Designing a minibinder against an Asgard DUF366 protein

The target is a DUF366 family protein from the Asgard archaea, possibly a single domain of it.

Target sequence: MTLIGHPIINWVGSTIEIKLIDFSNRESYTGKQIHPLWALDNLGIAGDSFVIFRGSMNISREEMIDVRDIVRERTMADILIAGDDCLHFIIEMFDDQPANLKIAYHRLHLLAFIVQRFLEQELQIALEKKGTDLYYQGQKINVAIATCSNNSAKIHFGLNVVSTGVPAHVKAIGLKEINRDIVLENLALTIAKTFITELEAIKDDLTKSRTF

The binder is a helical protein of 93 residues.

Starting sequence: MNQRLNAAFLELFRIFRRNKGRLSPAEKKQAQRLVRKVFDLIEAIANGGDEDEDEAEFNEILEEVKEAEKSNSPSARAVMKAFLRVLRAIEEQ

Predicted structure:
């Protein structure tokens, strides 16, 4: 299962462990991955993690957590959150106790900006960001959500690799439909490392200013 | 109180990560299961659970940790001592 090692950080500070699951092992995002300690139970990762995998998306009704999607699903009976091939980021953080949903959403918005930057650079395109959603020419390329239990904060950010399997009411596009030669592994690792570097820089800044 | 528990729980993660390469497969599996049990106990207490059920689960975890601390592996003992510090922090709340 382990395909890419993670850096060993000294014991003085905390580190977020990056784990990329080999993309040839297509695994479905079902919503179970956003539950607390999923990375511990399934990958043996204790503490903060940034897990990357590729596969379909198929979220059952009982796993839905986005209120807008829950309301839409009730009114449109046969609409699901689905996609045939997605690049998934699953992040779990334990550094706030109790876990803070506001901080989790700040981090999700930061992740969305980082993703936007590298996609625009890699694909030589312009994207429109609406909150945590990214659009290419009015076509949605992602899903994004944050949640918390009392003791952990979790983020899912899913990028469409293809648009097939996405429900018809969503105008969607996939990364390989924009540029079929995109190298997803390098993109994913660059995003993860940039996100972690930024979180560590913010942590370092906590001692930069005096407070009143 | 929550600050002490938080610090102990994060320290448990650090010690587990530091030592997991020197644990047997059975020791790793036990430690992972115990992390899950301690996390679930902390969540149950925070959410206002049944005090008798929480105390029973606490004692069950404590007994397993104390037995596992008898290991002849220094790494297994270090991990189990970290669990004891978390359990102590829970009790002192």
């Amino acid at each position: 299962m382990t395909l890419i090692g993670h850096p060993i950080i000294n014991w003085v500070g905390s580190t977020i462990e990056i784990k990329l699951i080999d993309f040839s092992n297509r695994e479905s995002y079902t919503g179970k991955q956003i539950h607390p300690l999923w990375a511990l139970d399934n990958l043996g990762i204790a503490g903060d993690s940034f897990v990357i995998f590729r596969g379909s998306m198929n979220i059952s009704r009982e796993e839905m957590i986005d209120v807008r999607d829950i309301v839409r699903e009730r009114t449109m009976a046969d609409i699901l959150i689905a996609g045939d091939d997605c690049l998934h980021f699953i992040i779990e953080m334990f550094d706030d106790q109790p876990a803070n949903l506001k901080i989790a959403y700040h981090r999700l918005h930061l992740l969305a900006f980082i993703v936007q930057r590298f996609l625009e650079q890699e694909l030589q395109i312009a994207l429109e960001k609406k909150g945590t959603d990214l659009y290419y020419q009015g076509q949605k390329i992602n899903v994004a959500i944050a949640t918390c239990s009392n003791n952990s904060a979790k983020i899912h950010f899913g990028l469409n690799v293809v648009s097939t399997g996405v429900p018809a009411h969503v105008k969607a596009i996939g990364l390989k439909e924009i540029n079929r030669d995109i190298v997803l592994e390098n993109l994913a690792l660059t995003i993860a490392k940039t996100f972690i570097t930024e979180l560590e820089a913010i942590k370092d800044d906590l001692t930069k200013s005096r407070t009143f | 109180m929550n600050q002490r528990l938080n610090a102990a729980f994060l320290e448990l993660f650090r010690i587990f990560r530091r030592n997991k390469g020197r644990l047997s497969p059975a020791e790793k599996k036990q430690a992972q299961r115990l992390v899950r049990k301690v996390f679930d106990l902390i969540e149950a207490i925070a959410n206002g659970g049944d005090e008798d059920e929480d105390e029973a689960e606490f004692n069950e975890i404590l007994e397993e940790v104390k037995e596992a601390e008898k290991s002849n592996s220094p790494s297994a003992r270090a991990v189990m001592k970290a669990f004891l510090r978390v359990l102590r922090a829970i009790e002192e709340q």

The site on the target is mostly loops, including P36 and L37, G44 to D48, F94 to P98, and N150 and N151. Helical L40 and D41 and strand residues E17, S149 and S152 complete it. The binder meets this surface with its first two helices.

All structures and outcomes here come from computation, not measurement. Each trial modifies the best design so far, called the reference, and is compared with it. Substitutions always refer to the binder.

Trial 1 combines L10Q in the first helix with I42S in the second, and is predicted to strengthen binding. L10 rested against the target's F94, whereas glutamine hydrogen bonds to that residue's backbone. I42 only grazed target N151, and serine hydrogen bonds to it. Both substitutions plausibly satisfy polar groups on the loops, though their contributions cannot be separated. This design becomes the reference.

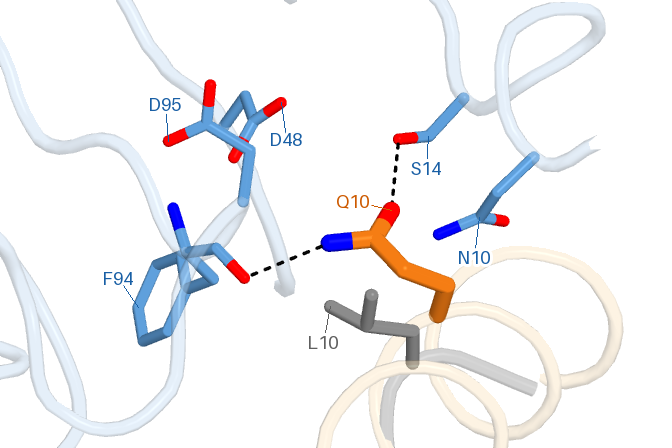
L10Q near target F94 and D95, with the old side chain in gray, the new one in orange and target residues in blue. Throughout, dashed lines are the polar contacts of just the one model drawn; the text goes by what most predictions agree on, which may be fewer bonds.

Trial 2 places R36L and S42L in the second helix, and is predicted to bind far worse. R36 forms a salt bridge with target D41, hydrogen bonds to the backbone of P36 and leans on L37. Leucine retains only the L37 contact. At position 42, nonpolar contact replaces the hydrogen bond to target N151. Either loss of polar pairing could be responsible, and the reference stands.

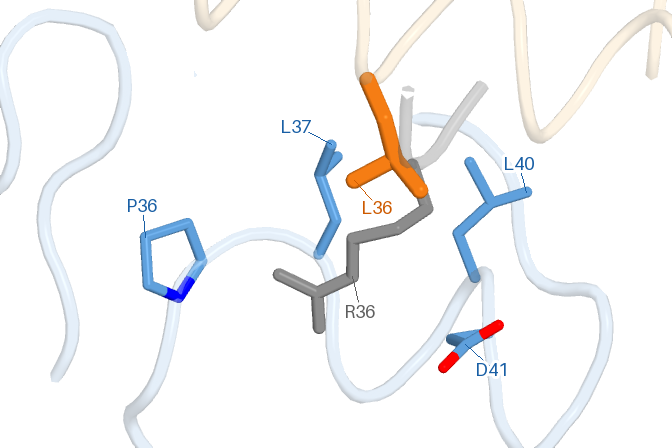
R36L beside target P36, L37, L40 and D41.

In trial 3, L5V and N6Y, early in the first helix, are computed to be unfavorable. Valine gives up leucine's contact with target Q97. In the reference, N6 hydrogen bonds to Q97 and to the backbone of target F94 and D95, while tyrosine simply lies against D95 and Q97. The small amide seems better matched to this loop, although L5V may share the blame. Neither is kept.

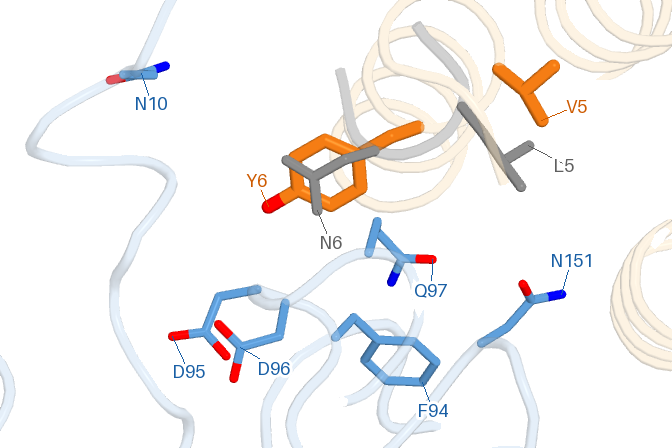
N6Y and L5V near target F94 to Q97.

Trial 4 tests R36Y alone, which is predicted to weaken binding greatly. Tyrosine touches target L37 and D41 and hydrogen bonds to the L37 backbone, but cannot form the salt bridge. Binder E43 also loses its bonds to the backbone of target N150 and N151. Both replacements for R36 remove its charge, which suggests that pairing with D41 matters. Arginine stays.

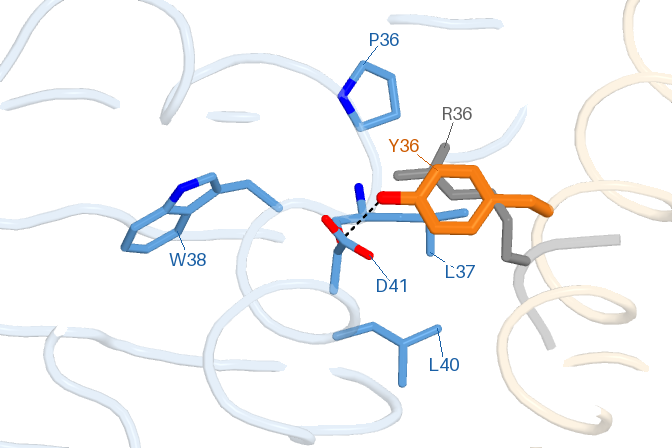
R36Y beside target P36, L37 and D41.

Trial 5 makes F16Y, E43D and Q93S, and predicted binding is essentially unchanged. In the first helix, tyrosine covers target A46 as phenylalanine did. In the second, the shorter aspartate hydrogen bonds to target N150 but gives up glutamate's bonds to S149 and N151. Position 93, at the chain's end, has no lasting target contact either way. The combination is tolerated but not adopted.

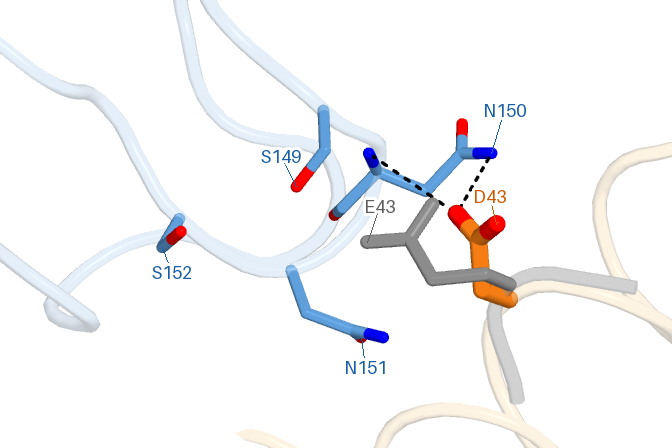
E43D near target S149 to S152.

In trial 6, the single substitution F13E is predicted to bind much worse. F13, in the first helix, sits against target A46, G47 and F94. With glutamate there, the binder can no longer be placed with confidence, so its new contacts are unknown. A likely explanation is that a charge is costly to bury on a patch suited to an aromatic ring. F13 remains.

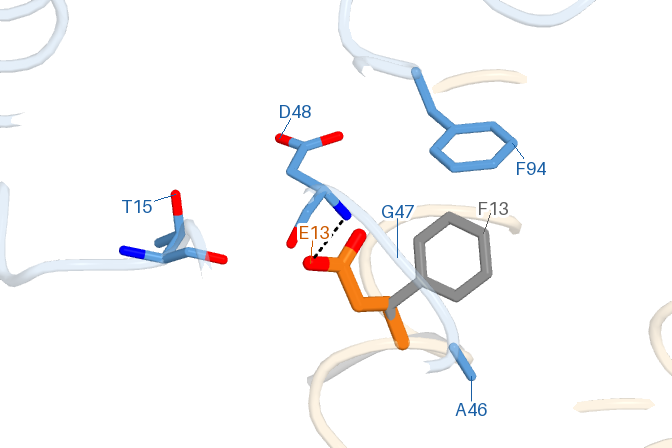
F13E near target A46, G47 and F94.

Trial 7 pairs F9L in the first helix with S42K, and the result is computed to be unfavorable. F9 spans target Q97 and N151, but leucine reaches only Q97. Lysine hydrogen bonds to both, where serine bonded to N151 alone, while binder N6 loses its bond to the target's F94 backbone. Gaining a partner at one position does not ensure a better interface, and the pair is dropped.

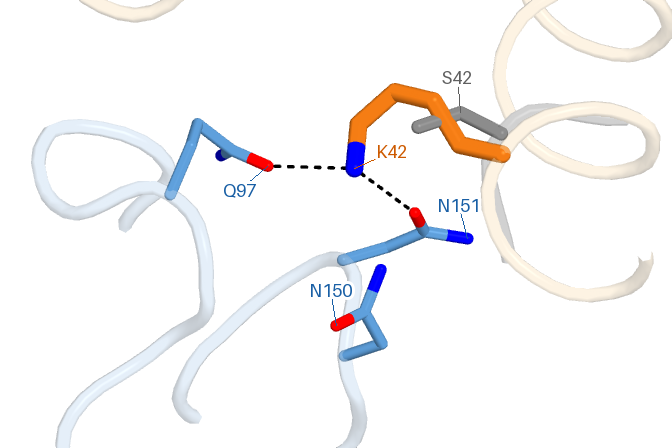
S42K near target Q97, N150 and N151.

Trial 8, with Q10T and S42T, is predicted to weaken binding. Threonine at position 42 preserves the hydrogen bond to target N151. At position 10 it loses the bond to the target's F94 backbone, probably because it is too short. That makes Q10T the likelier cause, though it is not tested alone. The reference is unchanged.

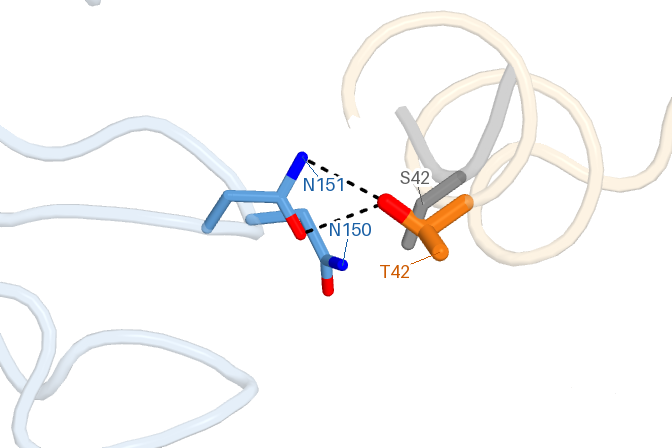
S42T beside target N150 and N151.

Trial 9 brings together F9L, Q10L and F39Y, and is predicted to bind worse. L9 again misses target N151, and L10 merely brushes F94. In the second helix, tyrosine keeps most of the contacts of F39 and adds hydrogen bonds to target S149, S152 and N151. Losses in the first helix could mask a benefit from these, so F39Y cannot be judged separately. None is retained.

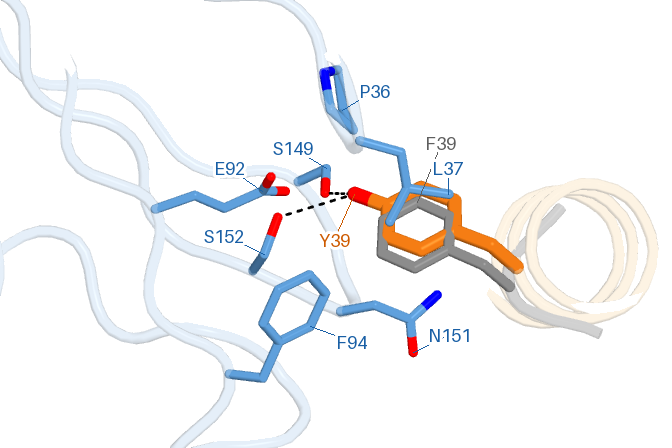
F39Y among target P36, L37, F94, S149, N151 and S152.

Trial 10 makes F39M alone, and it is computed to be favorable. Phenylalanine touched target P36, L37, F94, N151 and S152. Methionine keeps L37, F94 and N151, and its backbone hydrogen bonds to N151. Binder R17 and Q32 also gain bonds to the backbone of target T15 and L40, respectively. A flexible side chain may let the helices settle more comfortably. This design is the new reference.

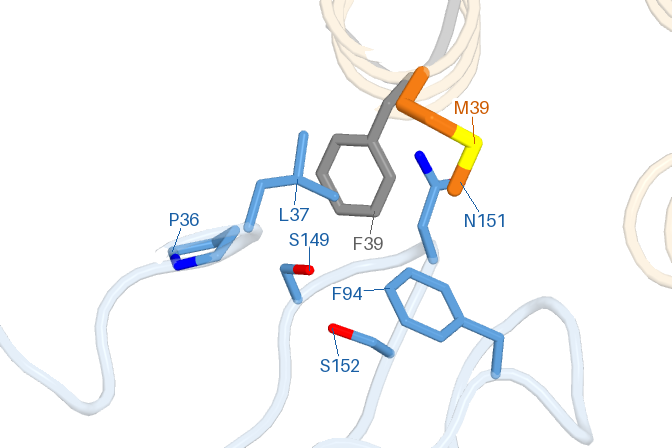
F39M among target L37, F94 and N151.

In trial 11, Q10V and F16L are predicted to weaken binding sharply. Leucine at position 16 still meets target A46, though with a smaller side chain. Valine at position 10 cannot hydrogen bond to the target's F94 backbone, and binder N6 loses its bond there too. Every replacement of Q10 fits a role for its long polar side chain, but F16L may contribute here. Both are discarded.

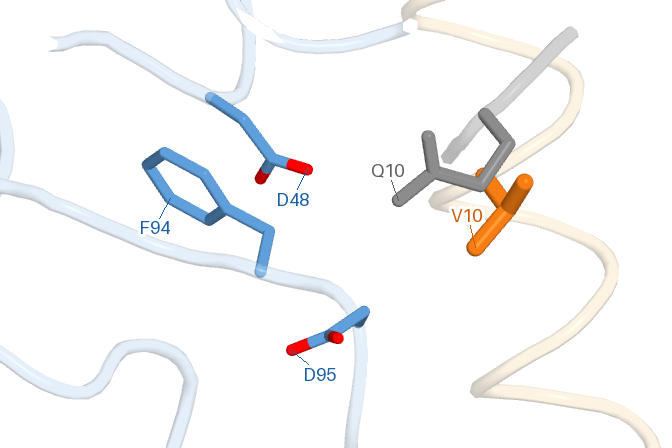
Q10V near target D48, F94 and D95.

Trial 12 introduces M39V, which is predicted to bind worse. Valine maintains the contacts with target L37 and N151, including the hydrogen bond, but falls short of F94. Since methionine also outperforms phenylalanine, the position seems to need reach combined with flexibility. Methionine stays.

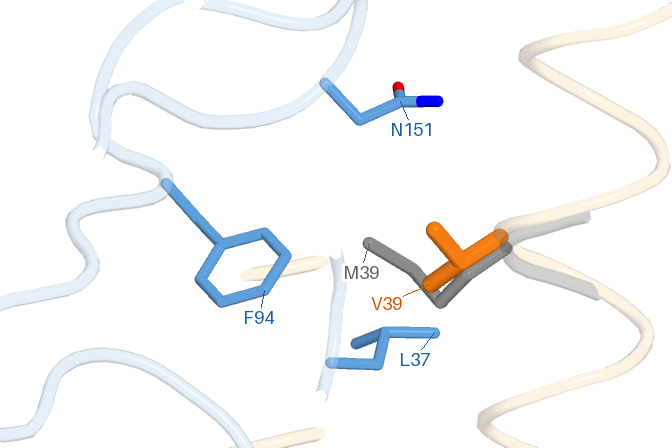
M39V among target L37, F94 and N151.

Trial 13 combines F9L and R17D in the first helix, and is computed to be unfavorable. R17 forms a salt bridge with target E17 and hydrogen bonds to the backbone of target T15, A46 and D48. Aspartate loses these and brings a negative charge close to E17. Repulsion is a plausible cause, but L9 also loses contact with target N151. The reference holds.

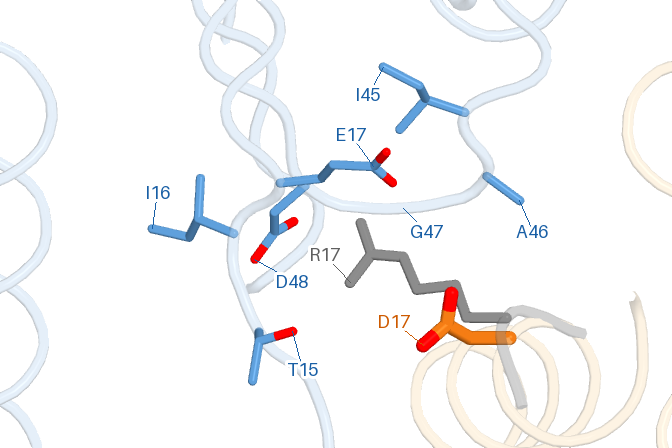
R17D near target T15, E17, A46 and D48.

Trial 14 makes V35I, K70A and L84F, and is predicted to strengthen binding. In the second helix, isoleucine rests on target L40 as valine did, perhaps covering it more fully. Positions 70 and 84, in the third and fourth helices, make no stable target contact before or after. The contacts do not explain the gain, and no single substitution can be credited. All three enter the reference.

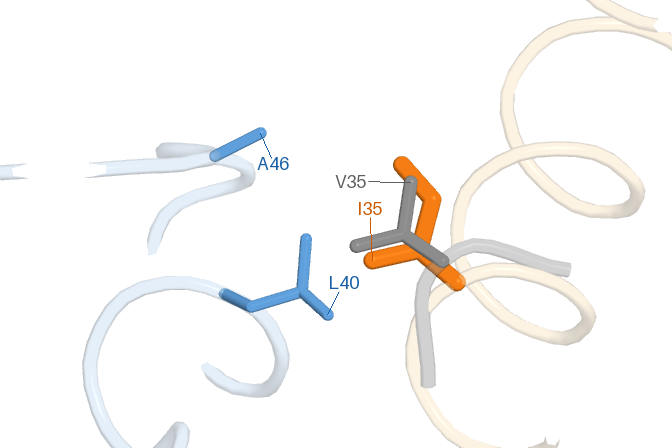
V35I near target L40 and A46.

In trial 15, N6F alone is predicted to bind worse. The ring lies along target D95, D96 and Q97 but cannot reproduce asparagine's hydrogen bonds. Binder N2 also loses its backbone bond to Q97. Together with N6Y, this suggests that the loop prefers a compact polar partner to an aromatic one. N6 is kept.

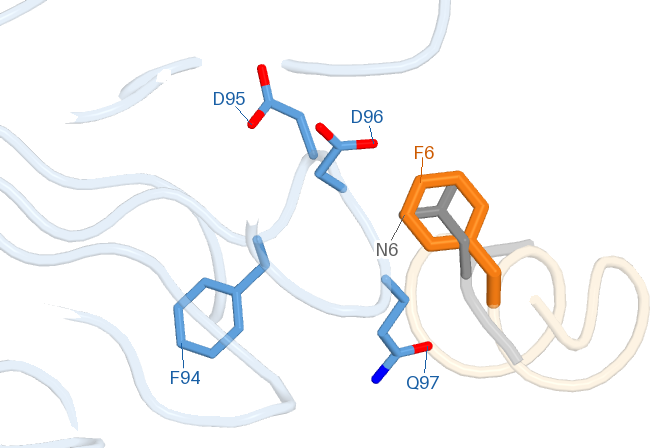
N6F beside target F94 to Q97.

The best design overall comes from trial 14 and carries L10Q, V35I, F39M, I42S, K70A and L84F. It is predicted to bind far better than the starting design, with a confidently modelled interface.

Final sequence: MNQRLNAAFQELFRIFRRNKGRLSPAEKKQAQRLIRKVMDLSEAIANGGDEDEDEAEFNEILEEVKEAEASNSPSARAVMKAFFRVLRAIEEQ

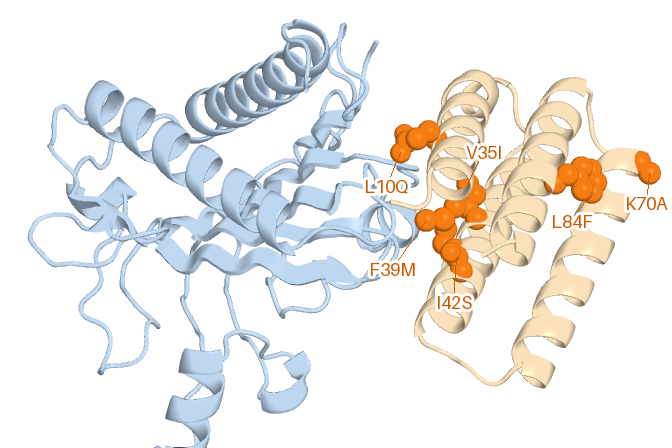
The final complex, with the target in pale blue, the binder in pale orange and side chains that differ from the start as orange spheres.

The predictions favor a nonpolar center surrounded by well-matched polar groups. Binder F13 covers target A46, G47 and F94, and a long, flexible M39 reaches L37, F94 and N151. Around them, the amides of N6 and Q10 bond to the target's backbone near F94, and R36 pairs with target D41. Evidence from combined substitutions also supports F9 across target Q97 and N151, R17 near target E17, a small polar residue at 42 facing target N151, and I35 against target L40. Tyrosine at 16 and aspartate at 43 appear tolerable together.

The predictions argue against an acidic residue at 13, an aromatic ring at 6, an uncharged residue at 36 and a short side chain at 39. More tentatively, they disfavor shortening Q10 or making it nonpolar, and placing a negative charge at 17.